# A nanobody against a Roadblock/LAMTOR2 domain

The target is a Roadblock/LAMTOR2 domain-containing protein from Thermocladium.

Target sequence: MQGSFSGSIKNYIDELMNNVSDIELVGLATSNGFPIAIQGRGSMDNINSKMVSAFIASIISDVNKNLKAANMGGDVESLTILTSNSQILLRRKGDLIIIIKAAVDADTNLLLYLINQDPF

Starting nanobody, numbered sequentially: QVQLVESGGGLVQAGGSLRLSCAASGRTSGIIKMGWFRQAPGKERESVAAIDVDDGDTHYADSVKGRFTISRDNSKNTVYLQMNSLKPEDTAVYYCAAVAESPRRSGNVSVYWGQGTQVTVSS

The two are predicted to dock like this:
């Protein structure tokens, strides 16, 4: 049980990192910032996992809070952020948040497809 | 690398208490955070409580705040979950989790899970 759940997460992250060169970071954390697995390279080499998991928890919480305050619906299921030099995708599945950070010119449709192919 | 063994689960009446224990063994020096998750039938696994190894800071799910307390015994690499004022909706398999830094790369982390212990709260 433990090995198959942790193994599935590791395999998912490894496949993304190995097969999509534009991906710089893949991570999984709970909505309140408990890191499950975080792997970075390139610009995200030597990442601070506490900072990444805190970012995930903070941005999801803040967006949910502001949507509620504006009377604009329920909880965030997915969030795509395009900055001047990167794409950051977040997807919620239950209590878990998946994050992908990739180069700005990465194939967004491919990233959206892949973030939804979690095996857990 | 890290093995986690939970104990203390069982059947309890609503309003009762249970104390879960989780003993970590193996390469425990890399553990930076420990916590408890739970999974009820037909639901996804959710975080319950967590404790940071370095400063002892704790975090709780809203649904358990004021009722559950996580604590850690550093000398035995053991975490505990004291569960008070239990409700039927607390019924689940409870899993211990430990987050460890990768031995190869600073900053990369992964989680290790225990086998789980059943908690059943009867009304």
């Amino acid at each position: 049980m433990q090995g198959s759940f942790s193994g599935s997460i590791k395999n998912y992250i490894d496949e993304l990192m190995n097969n999509v060169s534009d991906i710089e970071l893949v991570g999984l954390a709970t909505s309140n910032g408990f890191p499950i697995a975080i792997q970075g390279r390139g610009s995200m080499d030597n990442i601070n996992s506490k900072m990444v998991s805190a970012f995930i928890a903070s941005i999801i919480s803040d967006v949910n809070k502001n949507l509620k305050a504006a009377n604009m619906g329920g909880d965030v299921e997915s969030l795509t952020i395009l900055t001047s030099n990167s794409q950051i995708l977040l997807r919620r599945k239950g209590d878990l948040i998946i994050i992908i950070k990739a180069a700005v010119d990465a194939d967004t449709n491919l990233l959206l497809y892949l973030i939804n192919q979690d095996p857990f | 690398q890290v093995q986690l063994v939970e104990s203390g689960g069982g059947l309890v009446q609503a309003g009762g208490s249970l104390r879960l224990s989780c003993a970590a063994s193996g390469r425990t020096s890399g553990i930076i955070k420990m916590g408890w998750f739970r999974q009820a039938p037909g639901k996804e696994r959710e975080s319950v409580a967590a404790i940071d190894v370095d400063d002892g800071d704790t975090h709780y799910a809203d649904s358990v705040k004021g009722r559950f307390t996580i604590s850690r015994d550093n000398s035995k690499n053991t975490v505990y979950l004291q569960m008070n004022s239990l409700k039927p909706e607390d019924t689940a398999v409870y899993y211990c989790a430990a987050v460890a830094e990768s031995p190869r790369r600073s900053g990369n982390v992964s989680v290790y899970w225990g086998q789980g212990t059943q908690v059943t709260v009867s009304s």

Every structure and binding outcome here comes from prediction rather than measurement.

## Around target Phe34 and Gln39

The first variant puts valine in place of the binder's Ala50, methionine in place of Asp52 and alanine in place of Ser110. In CDR2, Ala50 rests against target Phe34 and Asp52 grazes target Lys50; in CDR3, Ser110 skims target Ile36 and Ala37. Predicted affinity is reduced, so the starting design remains the parent. No reliable pose emerges to explain why.

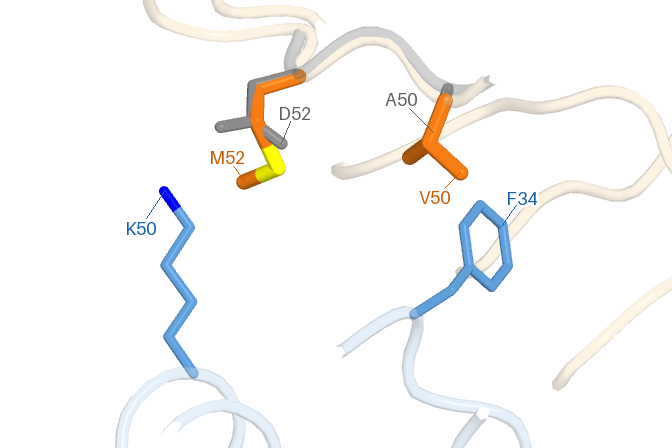
Val50 and Met52 overlaid on the parent's pose near target Phe34 and Lys50, with old side chains gray, new ones orange and target residues blue. Only one of the repeated predictions is pictured each time, with dashes for its possible hydrogen bonds; the text goes by what most predictions agree on, which may be fewer bonds.

Next come methionine in place of CDR1's Lys33, which lies against target Phe34 and Pro35, and glycine in place of Ala50, beside the same phenylalanine ring. This variant is predicted to bind far more strongly, and becomes the parent. Met33 keeps both contacts, while Gly50 hardly reaches the ring. Binder Ile32 now meets target Lys50, and Gly107's backbone hydrogen-bonds to target Ser49. Less charge and crowding may suit this hydrophobic patch, though neither mutation is tested alone.

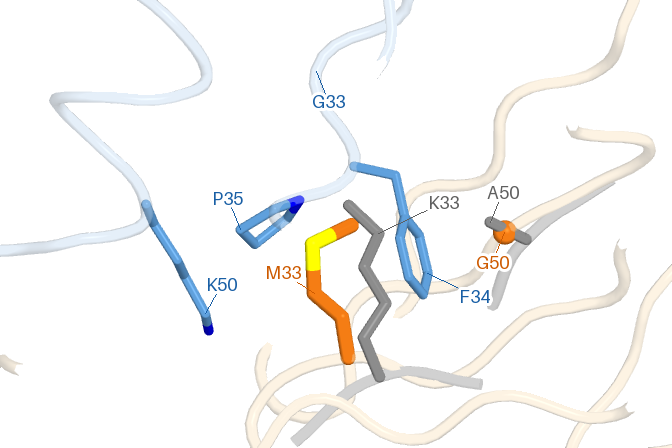
Methionine in place of Lys33 and glycine in place of Ala50, near target Phe34 and Pro35.

Isoleucine in place of Gly50, at the edge of target Phe34, accompanies serine in place of CDR3's Asn108, which contacts target Gln39 and hydrogen-bonds to the backbone of target Gly40. The binder is predicted to be impaired relative to the parent. Ile50 reaches target Asn32, Gly33 and Phe34, but Ser108 makes only glancing contacts and framework Phe37 leaves target Ile36. These losses may outweigh the added packing.

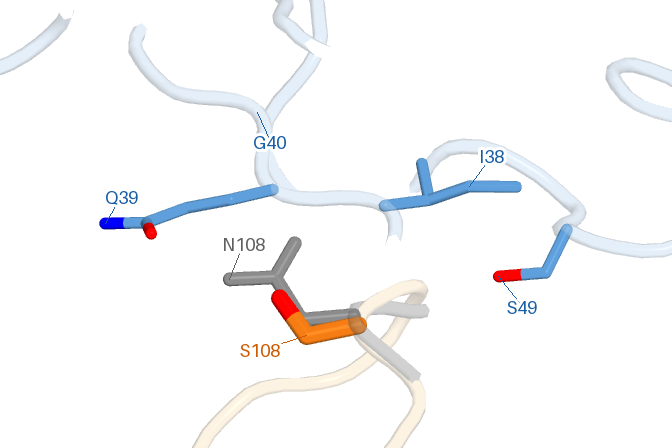
Serine in place of Asn108, near target Gln39 and Gly40.

Aspartate in place of Met33 and alanine in place of Gly50 both alter residues facing target Phe34, while glycine in place of Ser106 alters one skimming target Asn46 and Ile47. Computed affinity falls sharply. Without a trustworthy pose, the cost of burying aspartate's charge against a hydrophobic patch is only a plausible explanation.

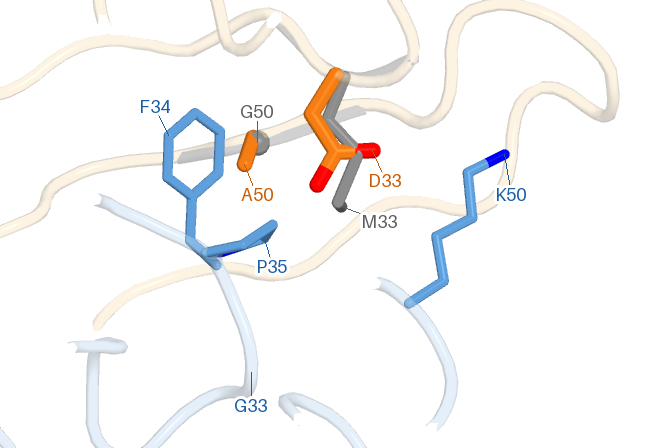
Asp33 and Ala50 overlaid on the parent's pose near target Phe34 and Pro35.

## Along the target strand from Ile36 to Gly40

This variant has proline in place of Arg105, valine in place of Asn108 and isoleucine in place of Val111. Arg105 grazes target Gly40, Asn108 bonds to it, and Val111 pairs backbones with target Ile36. Binding is expected to be weaker than the parent's. Ile111 preserves the pairing, but the hydrogen bonds from binder positions 108 and 107 disappear, probably loosening CDR3.

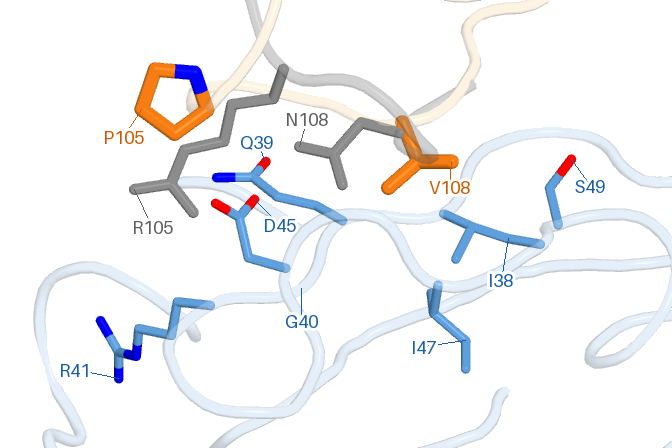
Valine in place of Asn108 and proline in place of Arg105, near target Gln39, Gly40 and Asp45.

Threonine in place of Val99 joins glycine in place of Ser106 and threonine in place of Ser110. Val99 sits against target Phe34 and Pro35; both serines touch the target only lightly. The binder is greatly improved in predicted binding and becomes the parent. Thr99 hydrogen-bonds to the backbone of target Pro35, and binder Tyr60's backbone bonds to target Asn32. Gly106 and Thr110 stay peripheral. Threonine adds a hydroxyl within valine's shape, a likely benefit, although the three mutations cannot be separated.

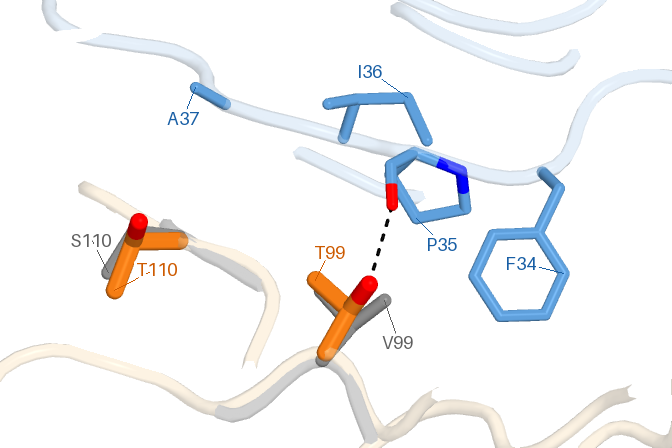
Threonines in place of Val99 and Ser110, along target Phe34 to Ala37.

Leucines go in place of Asp52, now salt-bridged to target Lys50, and Thr110, which brushes target Ile36 and Ala37. Modelled affinity is greatly reduced. Leu52 settles against target Phe34, Leu110 adds little, and binder Ile32 and Tyr60 lose their contacts. Giving up the charge pair is a likely cost.

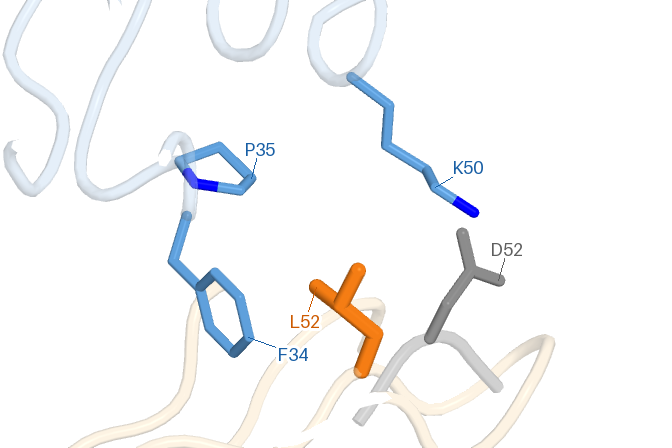
Leucine in place of Asp52, near target Phe34 and Lys50.

The next variant carries aspartate in place of Ser102, glycine in place of Arg105 and alanine in place of Val111. Only Val111 has a steady partner, target Ile36. Binding is expected to be stronger, and this becomes the parent. Ala111 retains both packing and backbone pairing, while Asp102 and Gly105 have no steady contacts. Binder Gly106 now pairs backbones with target Ile47, and framework Arg45 meets target Phe5. Smaller residues at 105 and 111 may let CDR3 settle better.

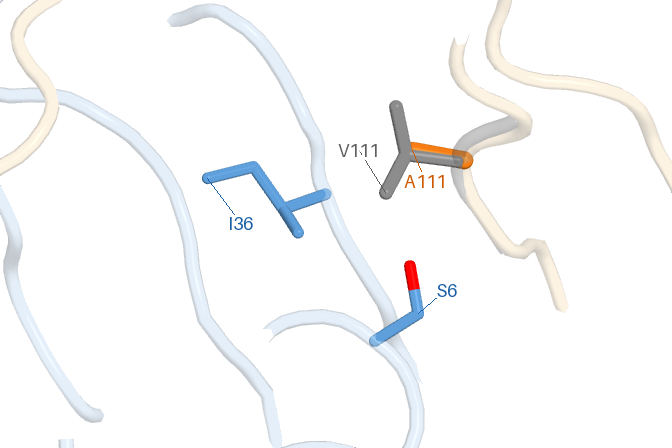
Alanine in place of Val111, near target Ser6 and Ile36.

## Around target Ile47, Ser49 and Lys50

Asparagine in place of Ile32 comes with phenylalanine in place of Met34 and arginine in place of Gly107. Ile32 leans on target Lys50, Met34 grazes target Phe34, and Gly107 bonds to target Ser49. The binder is predicted to be severely impaired. The CDR1 replacements keep similar contacts, and Arg107 lies against target Asn46 and Ile47, but binder positions 106 and 107 lose their backbone bonds. Position 107 may need glycine's flexibility.

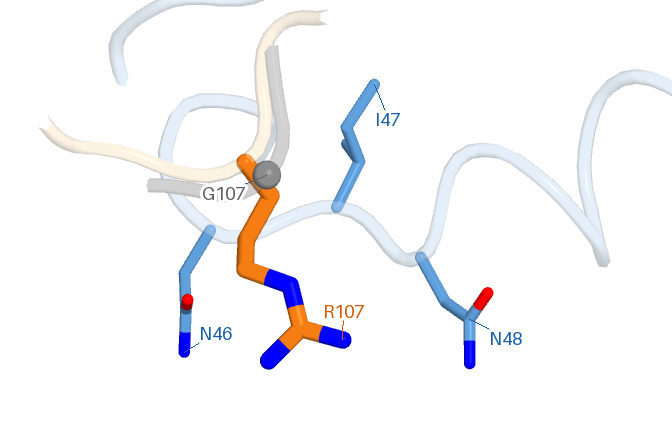
Arginine in place of Gly107, near target Asn46 and Ile47.

Tyrosines go in place of Ile32 and Met33, which together cover target Lys50, Phe34 and Pro35, with valine in place of Asn108, the partner of target Gly40. Predicted affinity drops steeply. Both tyrosines keep the packing, and Tyr32 adds a hydrogen bond to target Ser49. However, binder positions 106 to 108 all lose their hydrogen bonds, suggesting that extra CDR1 contact cannot compensate for unseating CDR3.

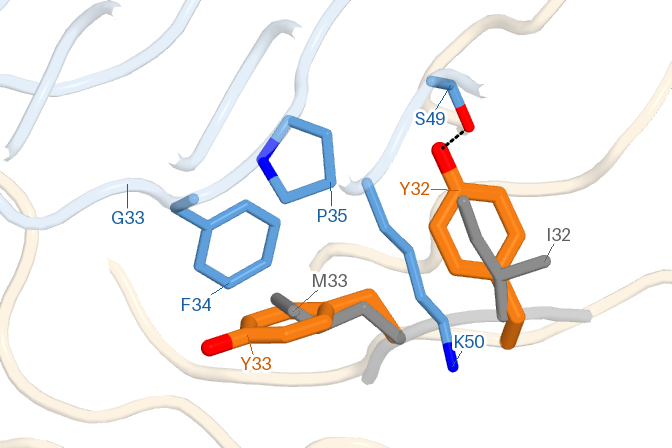
Tyrosines in place of Ile32 and Met33, near target Phe34, Pro35, Ser49 and Lys50.

Tyrosine in place of Ile32 returns, with glutamate in place of Asp54 and valine in place of Gly107. Ile32 and Asp54 engage target Lys50, and Gly107 engages target Ser49. This variant is predicted to show weaker binding than the parent. Glu54 preserves a salt bridge, and Val107 gains packing and a backbone bond to target Asp45, but Gly106's bond to target Ile47 is lost. The loop seems to adopt a less favorable arrangement.

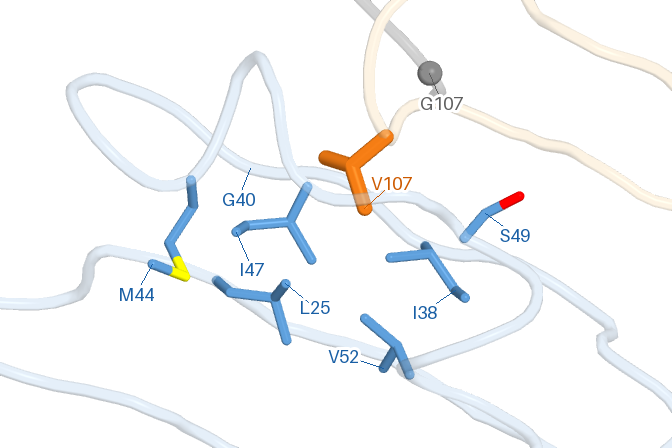
Valine in place of Gly107, near target Gly40, Ile47 and Ser49.

## Packing against target Phe34 to Ile38

Here valine goes in place of Thr99, isoleucine in place of Val109 and leucine in place of Ala111. The old residues hydrogen-bond to the target backbone at Pro35, Ile38 and Ile36, respectively. Modelled binding is greatly impaired. All three replacements still pack, yet all three bonds vanish, along with those from Gly106 and Gly107. Valine lacks the hydroxyl, and the larger side chains may pry the paired backbones apart.

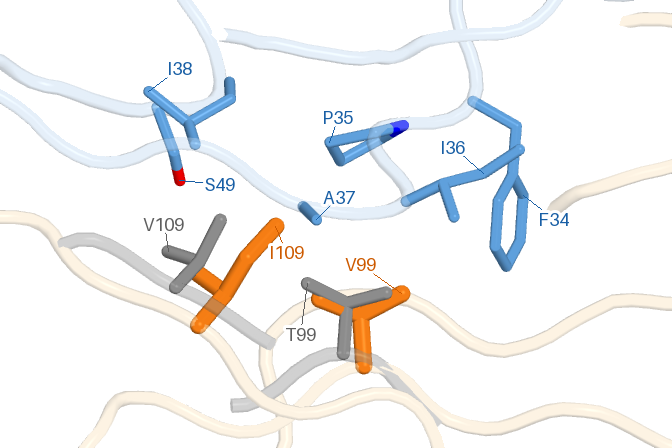
Isoleucine in place of Val109 and valine in place of Thr99, along target Phe34 to Ile38.

Valine in place of Ala97, which contacts target Phe34, accompanies leucines in place of Asn108 and Thr110, beside target Gln39 and Ala37. Computed affinity is reduced. Val97 and Leu108 keep their packing and Leu110 reaches target Lys10, but binder positions 106 to 108 lose their hydrogen bonds, probably the larger effect.

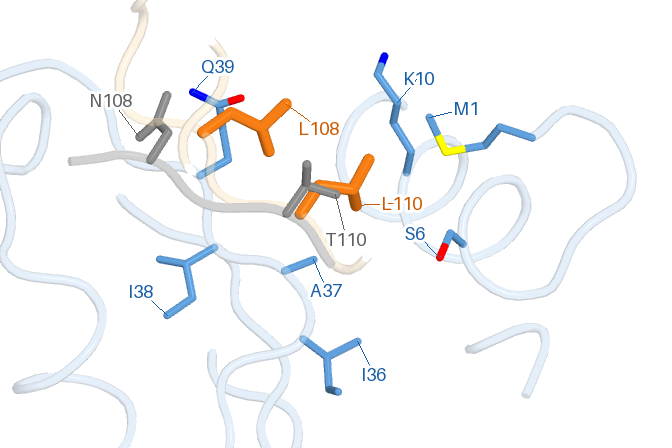
Leucines in place of Asn108 and Thr110, near target Gln39 and Lys10.

Histidine in place of Ile32 joins arginines in place of Gly35 and Gly106. Ile32 contacts target Lys50, Gly35 grazes target Phe34, and Gly106 pairs with target Ile47. Far weaker binding is expected. Arg106 keeps that pairing, but His32 has no steady partner, and framework Phe37 leaves target Thr30 and Phe34. Arg35 may be crowding the framework away.

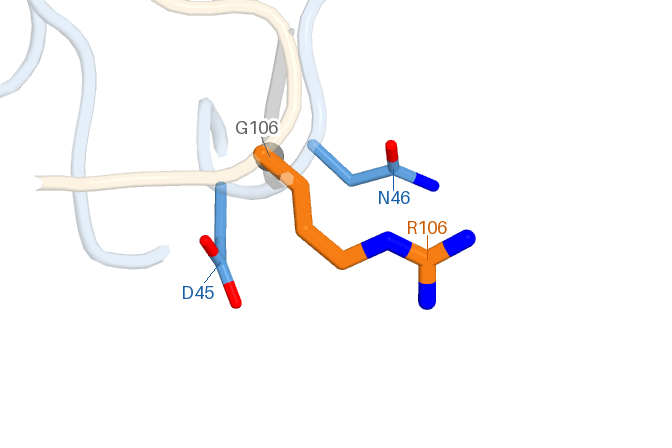
Arginine in place of Gly106, near target Asp45 and Asn46.

Tryptophans go in place of Gly35 and Asp52, with leucine in place of Thr99; the old residues face target Phe34, Lys50 and Pro35, respectively. The binder is predicted to be heavily impaired. All three newcomers pack against the target, but Asp52's salt bridge and Thr99's hydrogen bond are gone, and binder Phe37 again leaves target Thr30 and Phe34. Added bulk apparently cannot replace these interactions, even with a new salt bridge from binder Arg45 to target Asp95.

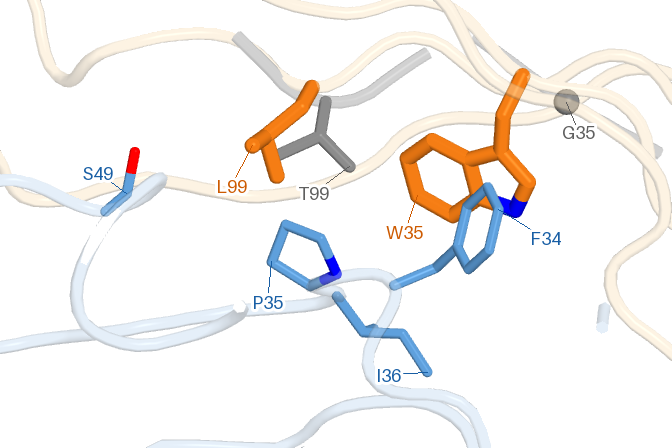
Leucine in place of Thr99 and tryptophan in place of Gly35, near target Phe34, Pro35 and Ile36.

## The whole interface

The best design, predicted to bind far better than the start, carries Met33, Gly50, Thr99, Asp102, Gly105, Gly106, Thr110 and Ala111.

Its sequence: QVQLVESGGGLVQAGGSLRLSCAASGRTSGIIMMGWFRQAPGKERESVAGIDVDDGDTHYADSVKGRFTISRDNSKNTVYLQMNSLKPEDTAVYYCAATAEDPRGGGNVTAYWGQGTQVTVSS

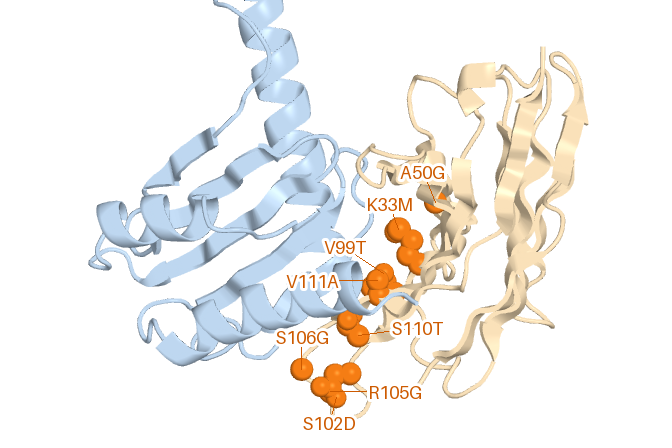
The final complex, with the target pale blue, the binder pale orange and side chains that differ from the start as orange spheres.

Around target Phe34 and Pro35, the predictions favor close, uncharged packing from binder Met33, Phe37 and Ala97, with glycines at 35 and 50 leaving room and Thr99 supplying a hydroxyl. At target Lys50, they favor acidic residues at binder positions 52 and 54, alongside Ile32.

In CDR3, they favor preserving hydrogen bonds: compact Val109 and Ala111 pair with the target strand, Asn108 reaches target Gly40, and Gly106 and Gly107 hold target Ile47 and Ser49.

Because the mutations come in groups, individual preferences remain inferences. Still, the predictions argue against charge at binder position 33, bulk at 35, 50 or 107, and hydrophobic replacements at 52, 99 or 108. Extra packing repeatedly fares poorly when it costs a hydrogen bond or salt bridge.